# Reviewing a minibinder against a NikR nickel-binding domain protein

The target is a Planctomycetota bacterium protein containing the nickel-binding C-terminal domain of the transcription factor NikR; the sequence shown may be just one domain.

Target sequence: MRDSLVDEQWQDSESEVVGVVTVVYDHEQRELSHKLTHIQHHFSQAMVSTLHVHLDEHNCLETVVLKGRSGEIKRVAEQLISAKGVKHGKLVATTTGGSLA

The site lies mainly on β-strands, where valines and leucines mix with serine, threonines, histidines and a few charged residues. The 90-residue binder meets it through helices 2 and 3 and the loop before helix 2.

Starting binder: SDERLREALEKLLKILRENELDPEKFSAFIARVAEESPELAAALMRVINRALEEGEDPEEVGRELAEEFEREFSENRDVLLELIEEFLNS

Predicted complex (target, then binder):
């Protein structure tokens, strides 16, 4: 039942929420870095942090912490996950930790 | 203590360096940290980036990480340690 409160916040596009997007992608693909730059230019308040890990010669992991309106975060996550060369991608929805409980 | 947090961070860095990372578990871990504090998650990720980016001494980096978290995130230290240890044991 706790999950229903998180789902409700994520249905309210004006609520500020936190999402974590993780993608695994081909190191030689430049589309992802271009999308990250584009997102930073247009949604600078939404991108809190990024982490890049070089897993091996052909695989990189990128984790992005996003904060903002749920609709905007979903759009950003879809752009990253759908980027050419992405092999695995997932958005994890969460709250800002400001529970009134 | 600082020693447990430093040791936990060193183990986390080892998993990342040795390509033993499960992307789904790592993403959930970062989301748990961000749920406590988005700033804490950002700080953790920035520090990991720094530690992985260079051939720096893991022990020196771990010490610097623990000191930074103690200084800026003392209220979150115990929760962060617990979350890291849960991730390492997952």
């Amino acid at each position: 039942m706790r999950d229903s409160l998180v789902d409700e916040q994520w249905q309210d596009s004006e609520s500020e929420v936190v999402g974590v997007v993780t993608v695994v992608y081909d190191h030689e693909q430049r589309e992802l870095s271009h999308k990250l730059t584009h997102i930073q230019h247009h949604f600078s308040q939404a991108m809190v942090s990024t982490l890049h890990v070089h897993l091996d010669e052909h695989n990189c992991l990128e984790t992005v912490v996003l904060k903002g309106r749920s609709g905007e975060i979903k759009r950003v996550a879809e752009q990253l996950i759908s980027a050419k060369g992405v092999k695995h991608g997932k958005l994890v929805a969460t709250t800002t930790g400001g529970s009134l409980a | 203590s600082d020693e447990r947090l430093r040791e936990a961070l060193e183990k986390l860095l080892k998993i990342l360096r040795e390509n033993e990372l499960d992307p789904e578990k790592f993403s959930a871990f970062i989301a748990r940290v961000a749920e406590e504090s988005p700033e804490l998650a950002a700080a953790l990720m920035r520090v990991i980036n720094r530690a992985l980016e260079e051939g720096e001494d893991p022990e020196e980096v771990g010490r610097e990480l623990a000191e930074e978290f103690e200084r800026e995130f003392s209220e979150n230290r115990d929760v962060l340690l617990e979350l890291i240890e849960e991730f390492l044991n997952s």

All structures and binding effects here are computed predictions, not experimental findings. Every mutation is in the binder, and each variant is made from the current lead, the best design so far.

## p.Phe26Gln and p.Met45Leu

Phe26, in helix 2, rests on target Leu51 and Leu61. Met45, in helix 3, spans target Ser49, Thr50, Leu51, Thr63 and Val65. Predicted affinity after these mutations stands below that of the current lead. No reliable binding arrangement emerges. Removing an aromatic ring from the leucine patch is a plausible cause, though neither mutation is tested alone.

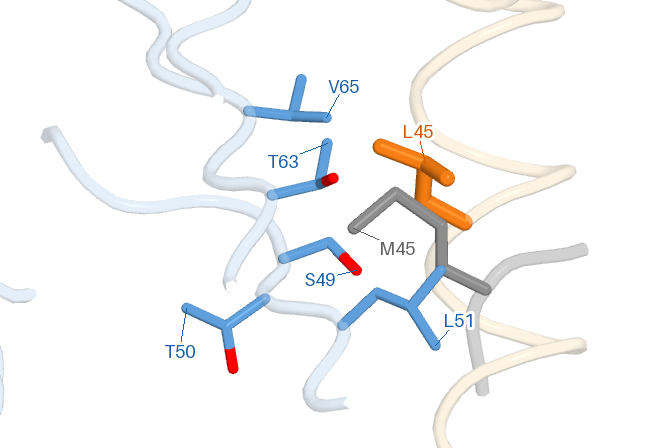
p.Met45Leu near target Ser49, Thr50, Leu51, Thr63 and Val65, with the old side chain gray, the new one orange and target residues blue. Here and below, any dashes link polar atoms that lie close in one sampled model; some don't hold up in repeat predictions, and the text doesn't count them.

## p.Ala42Ser

Ala42, in helix 3, only grazes target Val48 and Ser49. With serine here, the current lead is expected to be roughly matched, and it stays. Ser42 reaches target Val65 and binder Glu35 meets target Val92, but these contacts seem to add little.

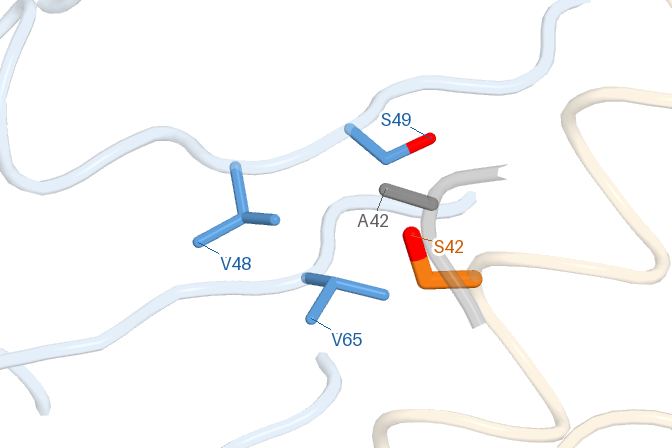
p.Ala42Ser beside target Val48, Ser49 and Val65.

## p.Ile48Ser

Ile48, in helix 3, lies against target Leu51. The mutation brings essentially no change in predicted binding and is not kept. Serine still touches that leucine, suggesting that a large hydrophobic side chain is dispensable here.

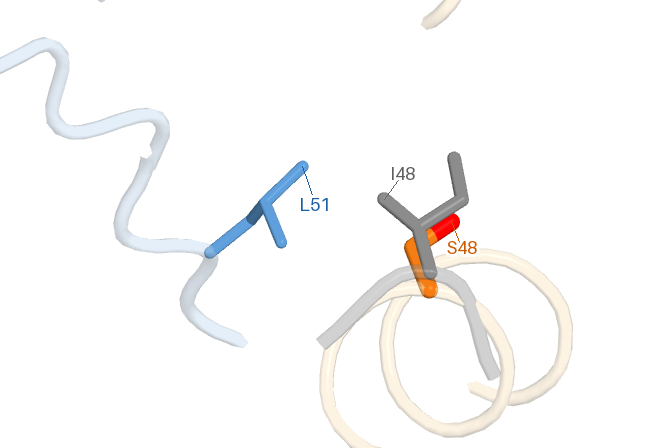
p.Ile48Ser beside target Leu51.

## p.Asn19Asp

Asn19, in the loop, touches target Leu55 and hydrogen-bonds to its backbone. As a result of the mutation, modelled affinity is neither clearly gained nor lost, and asparagine stays. Aspartate, which lacks the amide donor, keeps the contact but loses the bond, so that bond probably contributes little.

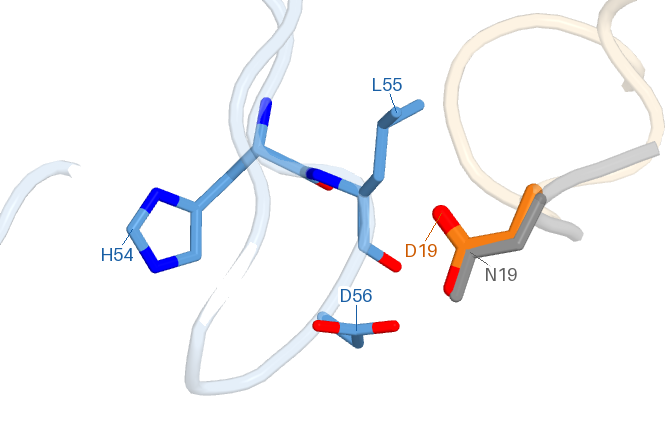
p.Asn19Asp near target His54, Leu55 and Asp56.

## p.Leu21Gln, p.Glu24Lys and p.Phe26Val

Loop residue Leu21 touches target Leu61, Glu24 in helix 2 meets target His88, and Phe26 covers target Leu51 and Leu61. Computed affinity after these mutations falls below the current lead's, and the binder cannot be placed with confidence. Thinning the hydrophobic cover may be responsible, as may a positive charge near target Lys90.

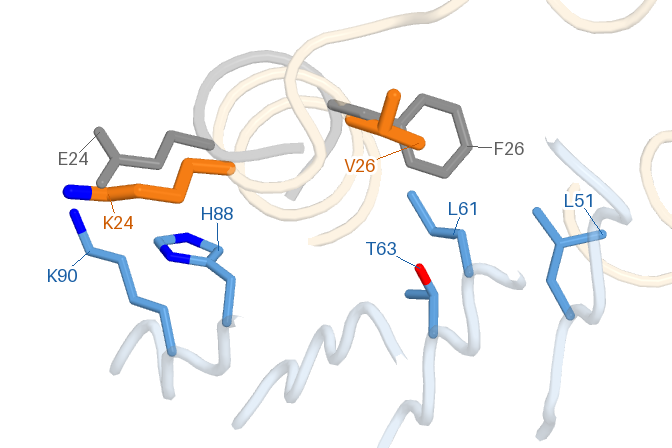
p.Phe26Val and p.Glu24Lys, laid onto the earlier design's pose, with target Leu51, Leu61, Thr63, His88 and Lys90.

## p.Glu24Asp and p.Ser27Ala

Glu24 leans on target His88, while Ser27, also in helix 2, hydrogen-bonds to target Thr22. This variant is predicted to outperform the current lead and replaces it, carrying both mutations forward. Asp24 hydrogen-bonds to the histidine, whereas Ala27 gives up its bond and only brushes the threonine. The shorter acid may position its carboxylate better, although the individual effects are unresolved.

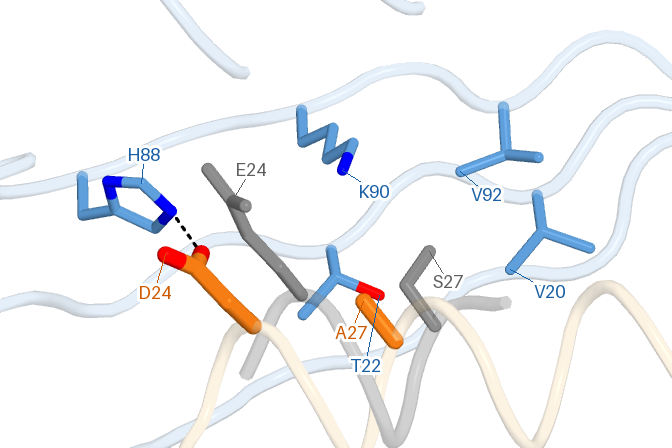
p.Ser27Ala and p.Glu24Asp with target Val20, Thr22, His88, Lys90 and Val92.

## p.Ala42Gln and p.Leu52Phe

Ala42 sits just within reach of target Val48 and Ser49, and Leu52, in helix 3, contacts target Val53. The predicted change in binding is a decrease. Gln42 settles against target Ser49, but Phe52 has no lasting target contact. Losing the fit between leucine and valine may outweigh anything glutamine adds.

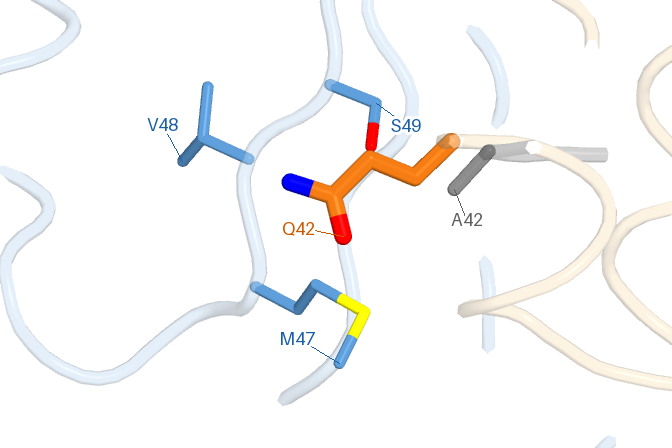
p.Ala42Gln near target Met47, Val48 and Ser49.

## p.Phe26His, p.Ile30Arg and p.Leu52Val

Phe26 covers target Leu51 and Leu61, Ile30 in helix 2 meets target Val20 and Thr63, and Leu52 touches target Val53. As a result of these mutations, predicted affinity is lost, and the binder adopts a different pose. His26 and Val52 make no consistent target contact. Arg30 forms a salt bridge with target Glu78 and a hydrogen bond to Ser82, but lies near the like charge of Lys35. These polar contacts apparently cannot replace the original hydrophobic ones.

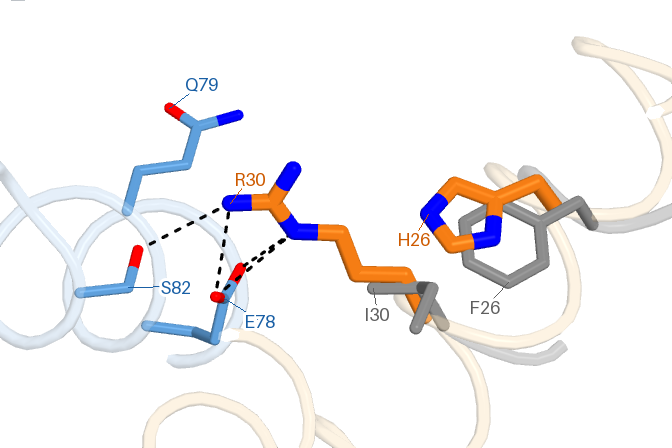
p.Ile30Arg and p.Phe26His, with the old binder laid onto the new pose, near target Glu78, Gln79 and Ser82.

## p.Glu18Ala, p.Pro38Val and p.Met45Gln

Glu18, in helix 1, has no regular target contact. Pro38, in helix 3, skims target Val18 and Val48, while Met45 spreads over target Ser49, Thr50, Leu51, Thr63 and Val65. Predicted affinity after these mutations stands above that of the current lead, and all three are carried forward.

Ala18 stays clear of the target. Val38 fits against target Val18, Val48 and Lys67, while Gln45 hydrogen-bonds to target Ser49 and still touches Leu51. Fuller packing against valines and an amide facing a hydroxyl are both plausible gains, but the credit cannot be divided.

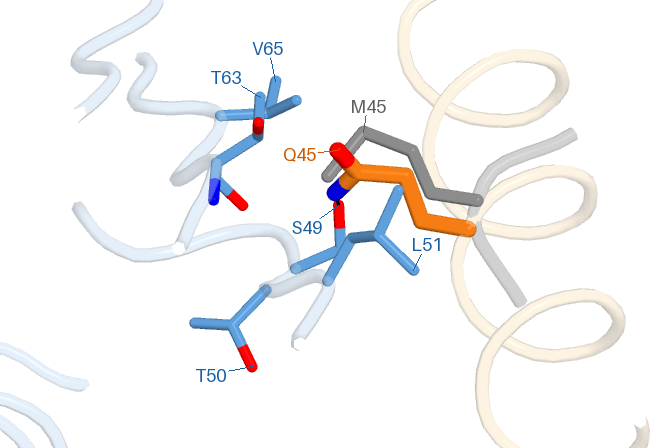
p.Met45Gln with target Ser49, Thr50, Leu51, Thr63 and Val65.

## p.Ala31Glu and p.Leu52Phe

Ala31, in helix 2, nestles against target Val20 and Val92, and Leu52 meets target Val53. The current lead is expected to remain the far better binder.

The pose shifts, with Glu31 touching target Thr22, Lys90 and Val92 and hydrogen-bonding to His88. Phe52 again finds no stable partner. Binder Asn19 and Asp24 lose their hydrogen bonds, and Pro23 moves from target Leu61 to Leu55. A long, charged side chain probably fits poorly in alanine's space, though Phe52 may share the blame.

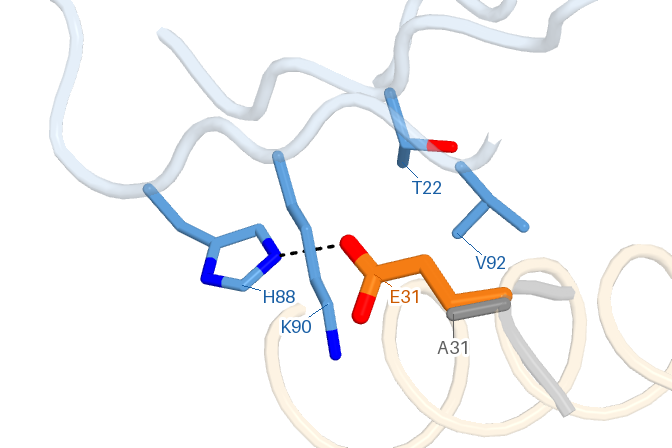
p.Ala31Glu, with the old binder laid onto the new pose, near target Thr22, His88, Lys90 and Val92.

## p.Glu35Ser and p.Asn49Val

Glu35, in helix 2, lightly touches target Thr94, Thr95 and Thr96. Asn49, in helix 3, contacts target Leu51 and hydrogen-bonds to the backbone of Thr50 and His52. The computed effect is a decrease in binding.

Ser35 meets target Thr94 and makes a backbone-to-backbone hydrogen bond with Gly97, while Val49 retains only the leucine contact. Smaller gains and losses occur elsewhere. The likeliest cost is the missing amide, since a valine side chain cannot hydrogen-bond to the strand.

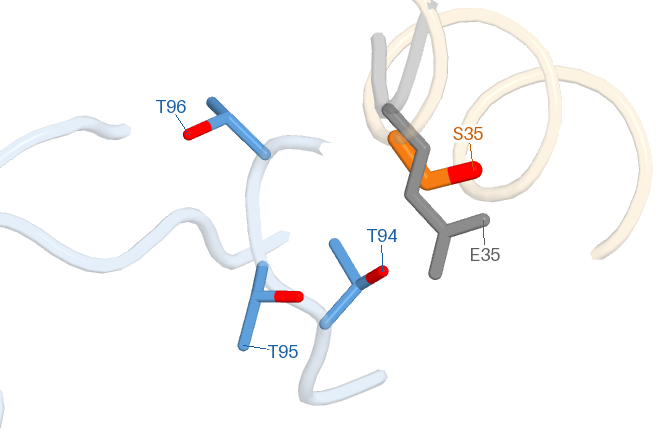
p.Glu35Ser near target Thr94, Thr95 and Thr96.

## p.Phe26Thr, p.Ala27Tyr and p.Gln45Asp

Phe26 lies on target Leu51 and Leu61, Ala27 touches target Thr22, and Gln45 bonds to target Ser49 beside Leu51. As a result of these mutations, much predicted affinity is lost, and no dependable pose is found. The missing ring at 26, extra bulk at 27 and a charge beside the leucine could each contribute.

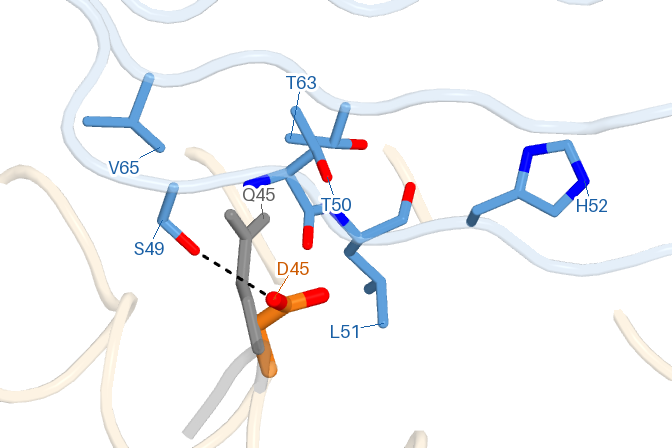
p.Gln45Asp with target Ser49, Thr50, Leu51, His52, Thr63 and Val65.

## p.Leu16Ile, p.Ala31Lys and p.Ala42Met

Leu16, in helix 1, grazes target Val53. Ala31 sits against target Val20 and Val92, and Ala42 brushes target Val48 and Ser49. Modelled affinity after these mutations stands far below that of the current lead, with no trustworthy docking arrangement. Lysine may crowd the valines, as suspected for glutamate, but the other mutations prevent a firm assignment.

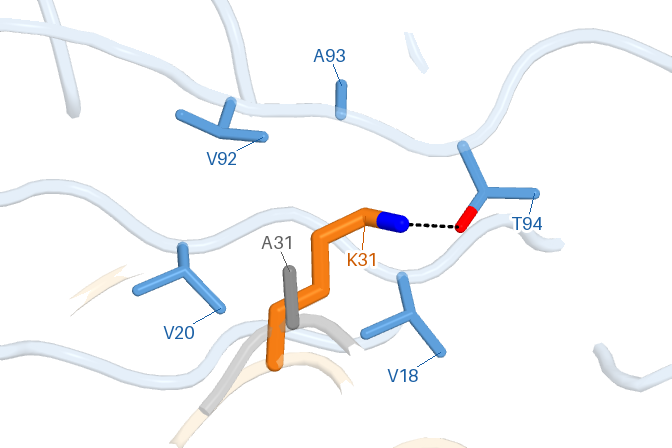
p.Ala31Lys near target Val18, Val20, Val92, Ala93 and Thr94.

## p.Leu16Lys and p.Gln45Val

Leu16 has only a glancing contact with target Val53, while Gln45 hydrogen-bonds to target Ser49 and touches Leu51. The current lead is predicted to bind far better than this variant.

Lys16 skims target Val53 and His54. Val45 contacts target Ser49, Thr50 and Leu51 without the hydrogen bond. Binder Asn19 leaves target Leu55, Phe26 takes over target Thr63 from Ile30, and Glu53 reaches target His52. The lost bond may matter, or lysine may disturb the binder's own packing.

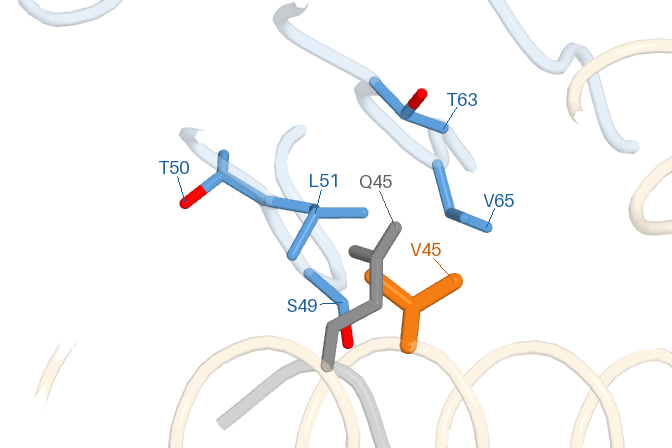
p.Gln45Val with target Ser49, Thr50, Leu51, Thr63 and Val65.

## p.Ala34Leu

Ala34, in helix 2, makes faint contact with target Val18 and Val65. The predicted change in binding is a large decrease. Leu34 reaches target Val20 and Val92, but binder Pro23, Ile30 and Ala31 lose their contacts with target Leu61, Thr63 and Val20, respectively. The larger side chain probably props the helix away from the strands, so a lightly touching residue need not have room to grow.

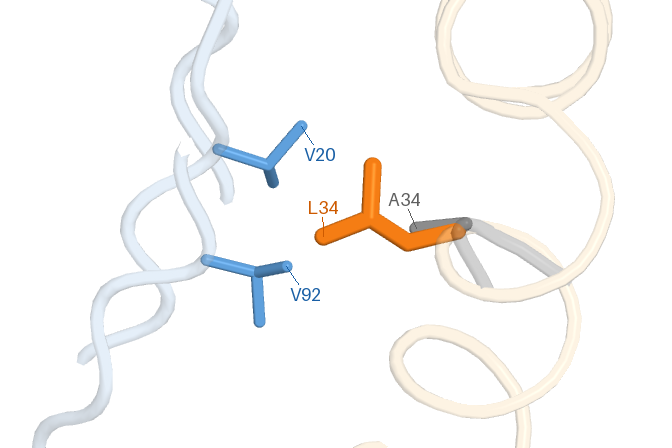
p.Ala34Leu, with the old binder laid onto the new pose, beside target Val20 and Val92.

## p.Ala27Thr

Ala27 rests against target Thr22. As a result of this mutation, predicted affinity is gained, and the variant becomes the current lead.

Thr27 hydrogen-bonds to target Thr22 and fits among Val20, Lys90 and Val92. It appears to combine the original serine's hydroxyl with a useful methyl group, without tyrosine's bulk. Binder Gln45 also gains a bond to the backbone of target Ser49, while Asn19 loses its bond to target Leu55.

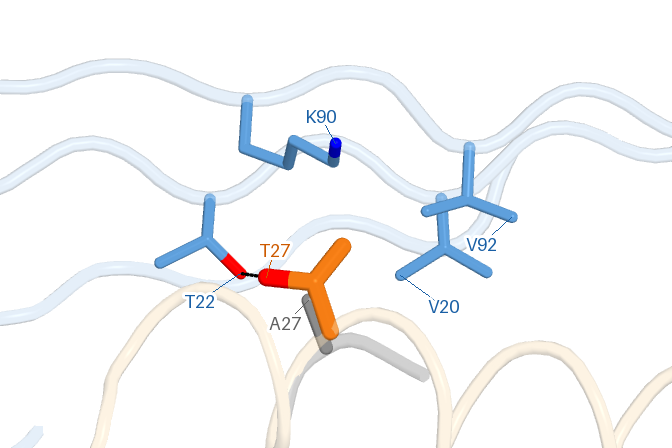
p.Ala27Thr among target Val20, Thr22, Lys90 and Val92.

## p.Arg17Lys and p.Ile48Leu

Arg17, in helix 1, has no persistent target partner, and Ile48 touches target Leu51. Computed affinity after these mutations stands about level with that of the current lead, so neither is kept. Lys17 brushes target Leu55, Leu48 preserves the leucine contact, and binder Gln45 adds one with target Thr50. Position 48 again looks tolerant.

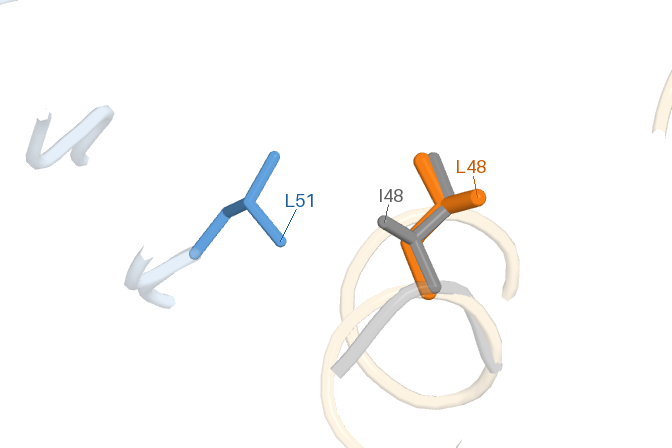
p.Ile48Leu beside target Leu51.

## p.Glu35Ala

In the current lead, Glu35 lies against target Thr94. The alanine variant is expected to roughly match the lead and is not adopted. Ala35 only grazes target Thr94 and Thr96, suggesting that glutamate's contact is peripheral.

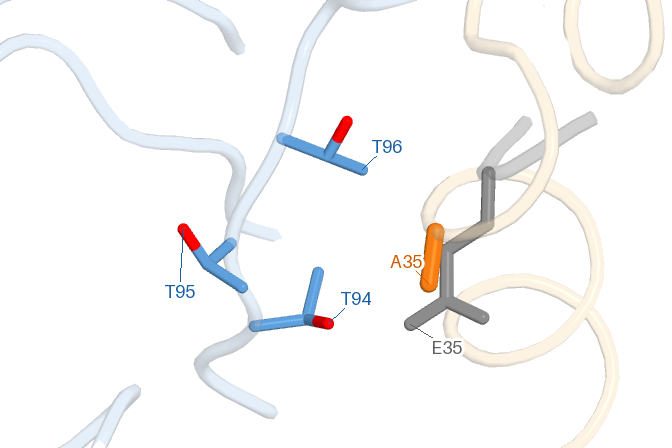
p.Glu35Ala near target Thr94, Thr95 and Thr96.

## What this target wants from a binder

The best design overall carries p.Glu18Ala, p.Glu24Asp, p.Ser27Thr, p.Pro38Val and p.Met45Gln. It is predicted to bind far better than the starting design, with a confidently modelled interface.

Final binder: SDERLREALEKLLKILRANELDPDKFTAFIARVAEESVELAAALQRVINRALEEGEDPEEVGRELAEEFEREFSENRDVLLELIEEFLNS

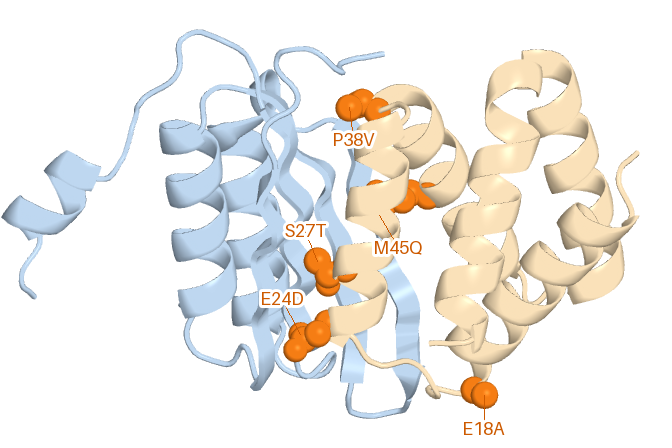
The whole final complex, with the target pale blue, the binder pale orange and side chains that differ from the start as orange spheres.

The predictions favor hydrophobic cover for the strands: Phe26 on target Leu51 and Leu61, Ile30 on Val20 and Thr63, Val38 on Val18 and Val48, and Leu52 on Val53. Every variant replacing Phe26, Ile30 or Leu52 fares worse, though always with other mutations present.

They also favor polar side chains matched to particular partners: Asp24 with target His88, Thr27 with Thr22, Gln45 with Ser49, and Asn49 with the backbone of Thr50 and His52. Of these, only Thr27 is supported by a single mutation.

Where helix 2 approaches the target's valines, the predictions favor keeping alanine at binder positions 31 and 34, while positions 19, 35 and 48 tolerate the substitutions tried. They argue against bulk at 34, long charged residues at 31, and trading hydrophobic cover or backbone hydrogen bonds for new contacts elsewhere.